# Substitutions in a minibinder against a mycobacterial EspA/EspE-like protein

The target was an ESX-1 secretion-associated EspA/EspE-like domain-containing protein from Mycobacteriaceae: MSVVDAFLSTWARARASFGEGIPQDGGGLDHSARLESLRDEVESATPGSDWTGAGAEGYRDRNARQARALGALADLDRRLAAEVDRSAAVVAAGRRELDAVRQWVLDAAATTPETPAGQQMLWPVISKGAGEVAEIIQRSHSDLAAIAARMRTLGAEYEELGRSAR

The starting design was an 82-residue minibinder: MDDDDEFNRLLDRAVDMRKDRLEGLYHILEYIIVRAMVELIVFMYARDDRTGDDSDDPKPLMPELDRKMSKVDRNQYRFRIR

A model of the two together, with the target as the first chain:
Amino acid sequence: MSVVDAFLSTWARARASFGEGIPQDGGGLDHSARLESLRDEVESATPGSDWTGAGAEGYRDRNARQARALGALADLDRRLAAEVDRSAAVVAAGRRELDAVRQWVLDAAATTPETPAGQQMLWPVISKGAGEVAEIIQRSHSDLAAIAARMRTLGAEYEELGRSAR
Amino acid sequence: MDDDDEFNRLLDRAVDMRKDRLEGLYHILEYIIVRAMVELIVFMYARDDRTGDDSDDPKPLMPELDRKMSKVDRNQYRFRIR
């Protein structure tokens, strides 16, 4: 087995972990404009201060709570969509960078003689290619882990919203 | 109060939908994160652990590349993994 074939086997396993196709973008998750419109409707239905008494105060308190909940939900939806977009960008960049390393190694191999001396000349190329693959995986892992941590925080904020709106 | 109860039920449903969606997103991200790191760790262990061991352990996953990379500079990968 040539040194190029050994590199391509390792590369293929690493590349497979990034999958194929376009990751979902956040556009389908962002309901913030609709939610803000509903918030504005609730606020516009709140009676003015000339309506008084316990009934009026209860109605105003309810509308204020509901408007705050809708606004908070809209803000969380925007933040979630942004994290989904960031994750898609990280995956797409990782795929492109891995594909470029493969092509660079193949181009070098195509111009190198099939002699022992030629295979020795490929050694630095393969070493650098393996290093680049490792760097790409490390950066992608770090970026995705940070995104996942922020998504966990969003999950907790959605849950708190359900509790605090009561 | 019926209107407030209905709002709270709708809000609870909306929160549950977001939580379900987040769980699906966690699965997608976790798959990529775990698979990529497993492949990197296996590659690095095959290069770091197997030379000079007197055990009859399984062969390195990429024996040809491992032998050739060990002559170049294995410490370069070790430094980057940190």

The binder's first helix lay along a long, mostly helical site. Its early residues met the target's Arg62 to Leu70, its middle faced Leu80, Met151 and Tyr158, and its far end reached Arg13, Ile137 and His141. All structures and binding changes here came from computational prediction, not measurement.

## Ala14Asp + Leu61Phe + Ile81Met

Binder Ala14 grazed the target's Leu73, while Leu61 and Ile81 had no lasting partner. This mutant was predicted to lose affinity. Phe61 reached the target's Ala6, Phe7, Ile126 and Ala130, but Asp14 put a charge beside Leu73, which may have offset any benefit.

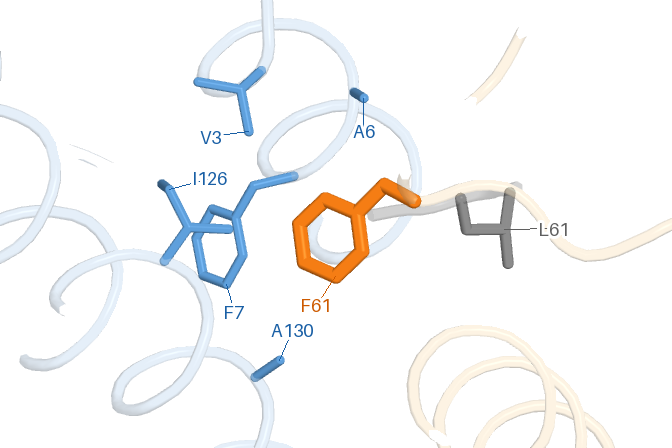
Leu61Phe, with the old binder overlaid on the new pose and the old side chain gray, the new orange and target Ala6, Phe7, Ile126 and Ala130 blue. In every panel, a dashed line is a polar contact in that particular model; some don't hold up in repeat predictions, and the text doesn't count them.

## Ala36Thr

Binder Ala36 only brushed the target's Ser17 and Ile137. Predicted binding went up, and this mutant became the running best. Thr36 met the target's Phe18, Ile137 and His141 and hydrogen-bonded to the histidine. Threonine's methyl and hydroxyl probably suited this partly polar, underfilled spot.

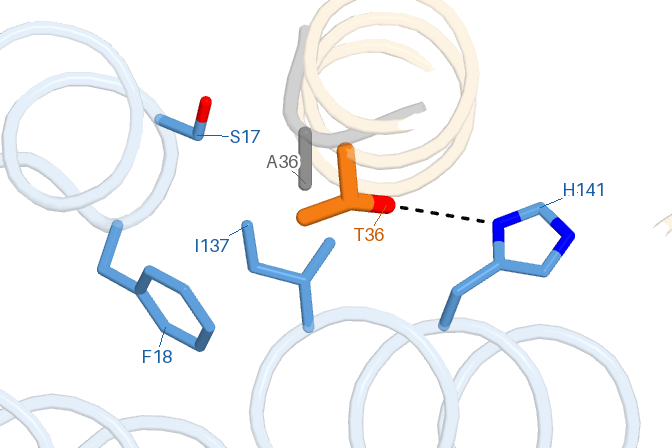
Ala36Thr beside target Ser17, Phe18, Ile137 and His141.

## Leu25Asn + Tyr26Lys + Ile33Leu + Asp73Tyr

Binder Leu25 touched the target's Val84, Tyr26 lay against Met151 and Arg152, and Ile33 met His141, Leu144 and Ala145. Asp73 had no partner. The substitutions seemed to diminish modelled affinity. Leu33 kept its neighbours, but Asn25 left Val84 for Met151, and Lys26 hardly reached Arg152. Losing nonpolar surface and pairing like charges were plausible costs.

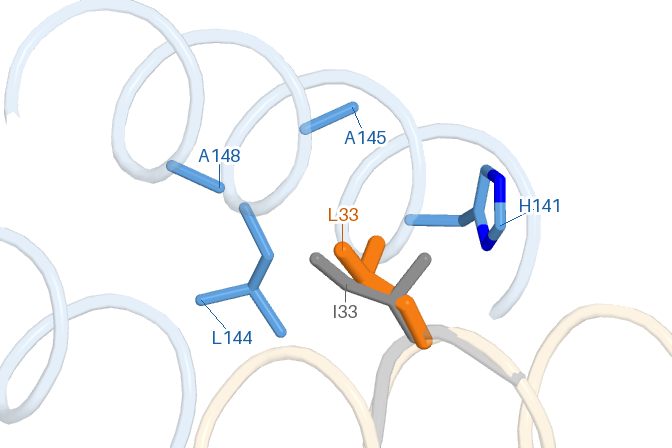
Ile33Leu beside target His141, Leu144, Ala145 and Ala148.

## Leu22Ser + Ile33Val + Met37Lys

Binder Leu22 sat among the target's Leu80, Met151 and Tyr158, Ile33 lay by Leu144, and Met37 rested against His141. With these substitutions, affinity was expected to fall sharply. Ser22 retained only Leu80, and the binder's Thr36 lost its hydrogen bond to His141, although Val33 and Lys37 both touched that histidine. The helix may have been loosened in two places.

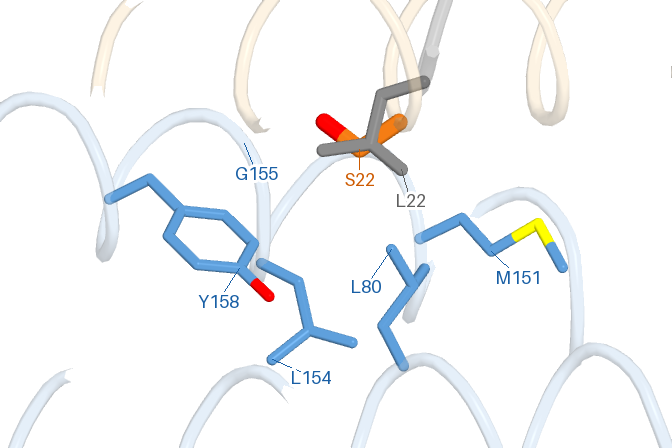
Leu22Ser amid target Leu80, Met151, Leu154 and Tyr158.

## Ile32Leu + Glu39Val + Phe43Leu

Binder Ile32 touched the target's Leu144, Glu39 formed a salt bridge with Arg13, and Phe43 met Thr10, Ala130 and Ala134. Computed binding rose, and all three substitutions joined the running best. Val39 contacted the target's Arg13, Ala14 and Ile137, while Leu32 made only light contacts and Leu43 kept Ala134. Nonpolar packing at 39 may have outweighed the salt bridge, though it was not tested alone.

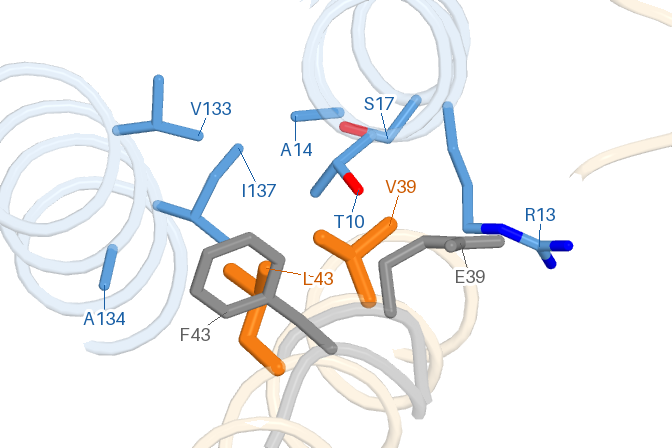
Glu39Val + Phe43Leu near target Thr10, Arg13, Ala14, Ala134 and Ile137.

## Phe7Glu

Binder Phe7 covered the target's Gln66, Ala69 and Leu70. The substitution appeared to weaken predicted affinity. Glu7 only skimmed Gln66, the binder moved, and its Asp4 lost a hydrogen bond to that glutamine. The ring had probably anchored this end on a patch poorly suited to a carboxylate.

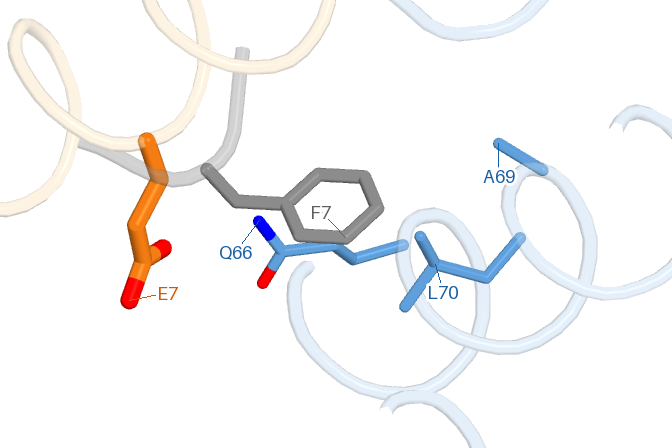
Phe7Glu opposite target Gln66, Ala69 and Leu70.

## Val15Ile

Binder Val15 leaned against the target's Tyr158. With isoleucine there, affinity was predicted to hold about steady, and the running best kept valine. Ile15 also reached the target's Leu161, but the extra methylene apparently added little.

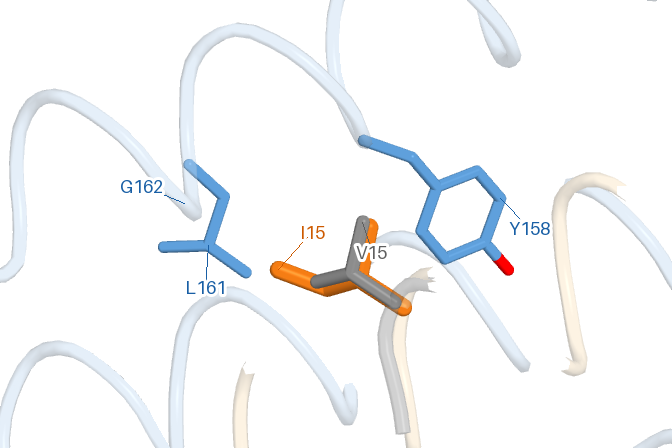
Val15Ile beside target Tyr158, Leu161 and Gly162.

## Val15Ile + Met37Lys + Leu40Asp

Binder Val15 touched the target's Tyr158, Met37 touched His141, and Leu40 spanned Ile137, Gln138 and His141. Predicted binding went down. Asp40 hydrogen-bonded to Gln138 but lost the other partners, and the binder shifted. Since Val15Ile alone had been neutral and Lys37 still met His141, the lost leucine packing was the likeliest cause.

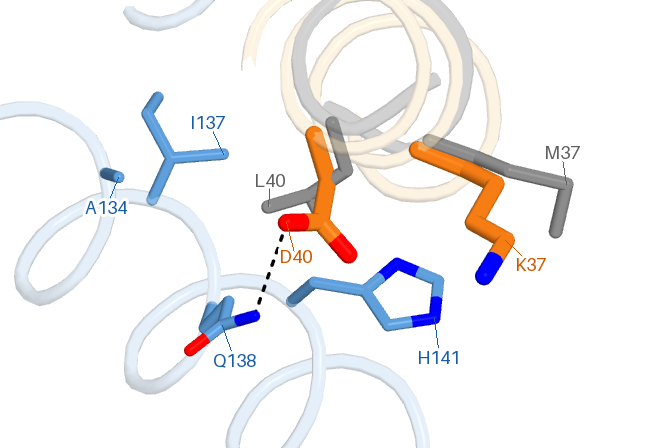
Leu40Asp + Met37Lys near target Ile137, Gln138 and His141.

## Leu25Asn + Ile33Val + Met37Lys

Binder Leu25 met the target's Val84, Ile33 met His141, Leu144 and Ala145, and Met37 met His141. This combination seemed to lower computed affinity. All three positions kept their partners, though the binder's Tyr26 lost the target's Met151. The contacts gave no clear explanation, but a polar amide against Val84 was a reasonable suspect.

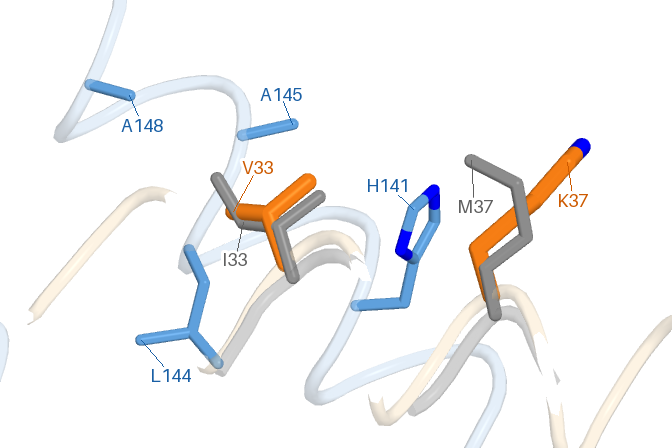
Ile33Val + Met37Lys beside target His141, Leu144 and Ala145.

## Leu22Ser

Binder Leu22 filled the space between the target's Leu80, Met151 and Tyr158. With serine as the only change, affinity was expected to fall. Ser22 again held only Leu80, suggesting that this hydrophobic hollow needed a larger, nonpolar side chain.

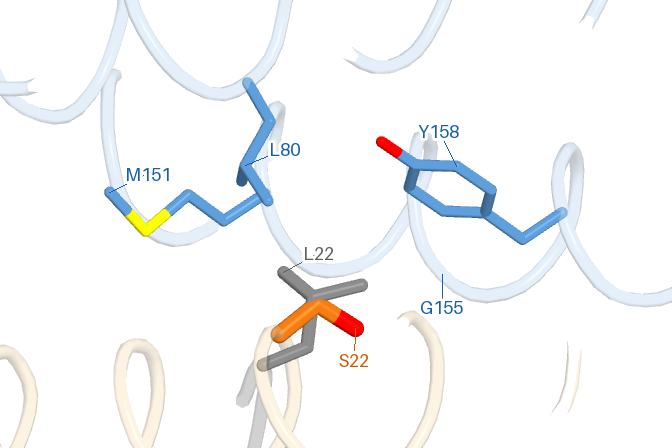
Leu22Ser among target Leu80, Met151, Gly155 and Tyr158.

## Ala14Ile + Leu43Ala + Leu61Trp + Leu65Met

Binder Ala14 grazed the target's Leu73, Leu43 touched Ala134, and Leu61 by now met Ile126 and Ala130. Leu65 had no partner. Modelled binding dropped steeply. Ile14 settled against the target's Leu73, Trp61 added Ala6 and Met65 reached Ala134, but Ala43 lost contact and the binder was displaced. The bulkier residues may have pushed it off its seat just as position 43 stopped holding it.

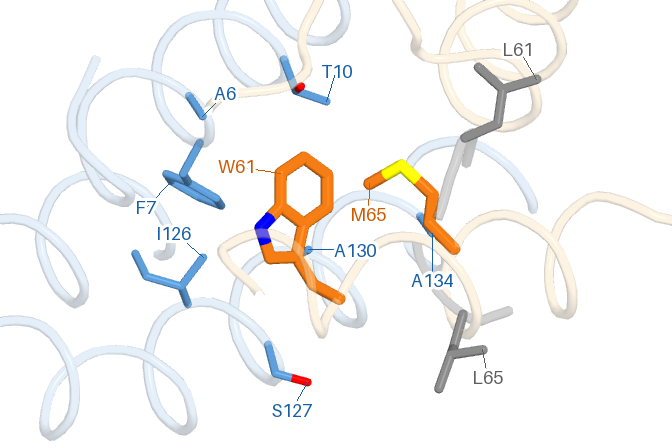
Leu61Trp + Leu65Met, with the old binder overlaid on the new pose, near target Ala6, Ile126, Ala130 and Ala134.

## Ile28Arg + Glu30Met + Ile33Val + Met37Lys

Binder Ile28 brushed the target's Gln24, Glu30 formed a salt bridge with Arg152, and Ile33 and Met37 both met His141. The set seemed to enhance predicted affinity and was carried into the running best. Arg28 hydrogen-bonded to Gln24, Met30 gave up the salt bridge, and Val33 and Lys37 kept their partners. The binder resettled, its Leu22 gaining the target's Leu154 and Gly155. Having also appeared in weaker mutants, Val33 and Lys37 seemed less likely sources of the gain than positions 28 and 30.

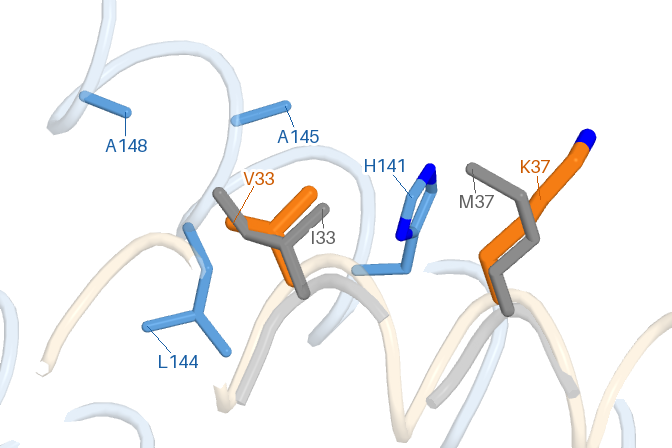
Ile33Val + Met37Lys facing target His141, Leu144, Ala145 and Ala148.

## Tyr26Phe + Val33Thr + Val39Pro

Binder Tyr26 lay against the target's Ala148 and Arg152, Val33 met His141, Leu144 and Ala145, and Val39 touched Arg13, Ala14 and Ile137. This mutant's affinity was predicted to fall a long way. Phe26 kept its partners, but Thr33 lost Ala145 and a backbone hydrogen bond to His141, Pro39 lost Ile137, and the binder shifted. Proline lacks an amide hydrogen and probably disturbed the helix.

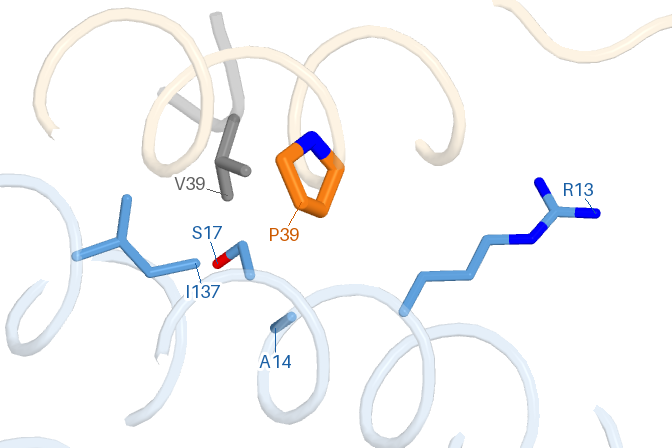
Val39Pro near target Arg13, Ala14, Ser17 and Ile137.

## Tyr26Phe

Binder Tyr26, against the target's Ala148 and Arg152, was then changed alone. Computed binding stayed roughly put, and the running best kept tyrosine. Phe26 held the same partners despite a shift of the binder, so the hydroxyl looked dispensable. That pointed to Thr33, Pro39 or both in the preceding loss.

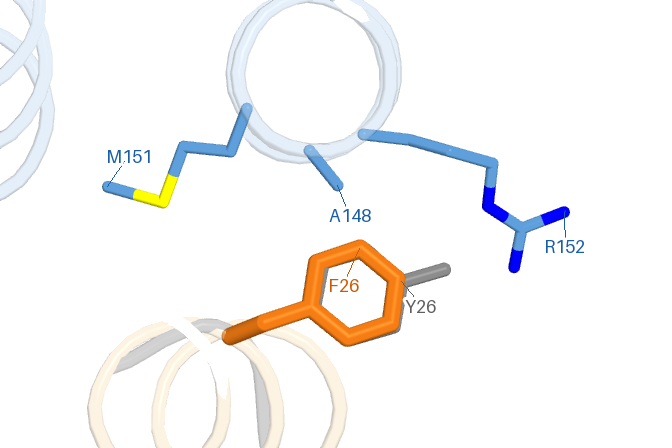
Tyr26Phe beside target Ala148, Met151 and Arg152.

## Phe7Glu + Arg35Glu + Thr36Asn + Arg50Val

Binder Phe7 covered the target's Gln66, Ala69 and Leu70, Arg35 hydrogen-bonded to the Ala16 backbone, and Thr36 bonded to His141. Arg50 had no partner. Together the substitutions seemed to reduce modelled affinity. Asn36 hydrogen-bonded to the target's Ser17, Ser140 and His141, and Val50 reached Ser127, but Glu7 and Glu35 made only glancing contacts. Phe7Glu had been unfavorable alone and could account for the decline.

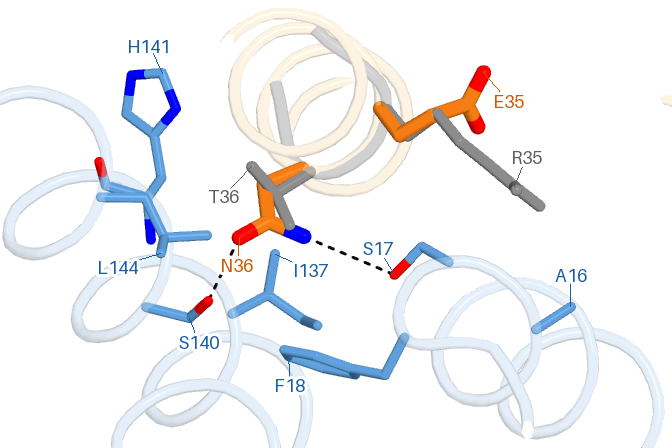
Thr36Asn + Arg35Glu near target Ala16, Ser17, Ser140 and His141.

## What the target wants from a binder

The best design overall carried Ile28Arg + Glu30Met + Ile32Leu + Ile33Val + Thr at position 36 in place of Ala, together with Met37Lys + Glu39Val + Phe43Leu. It was predicted to bind far better than the start, with a confidently modelled interface: MDDDDEFNRLLDRAVDMRKDRLEGLYHRLMYLVVRTKVVLIVLMYARDDRTGDDSDDPKPLMPELDRKMSKVDRNQYRFRIR

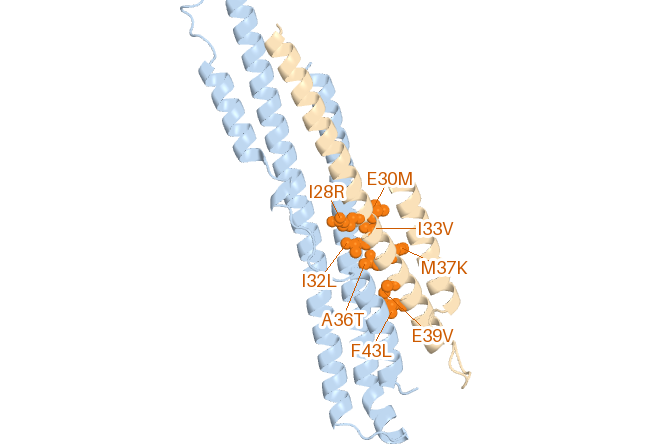
The final complex, with the target pale blue, the binder pale orange and the side chains that differ from the start as orange spheres.

The predictions favored a long, unbroken helix with a largely nonpolar face. Single substitutions gave the clearest support to binder Phe7 over the target's Ala69 and Leu70, Leu22 between Leu80 and Tyr158, and Thr36 bonding to His141. Binder position 15 accepted valine or isoleucine, and 26 either tyrosine or phenylalanine.

Less directly, they favored aliphatic side chains at binder positions 25, 33, 39, 40 and 43, and arginine at 28 facing the target's Gln24. Salt bridges from binder Asp4, Asp12, Arg18 and Lys19 to target Arg65, Arg166, Asp77 and Glu159, respectively, were retained but never varied.

The predictions argued against glutamate at binder position 7 and serine at 22 and, more tentatively, against polar residues at 25 and 40, proline within the helix and bulky aromatics at 61. New contacts alone did not ensure better predicted binding, especially when existing hydrophobic packing was given up.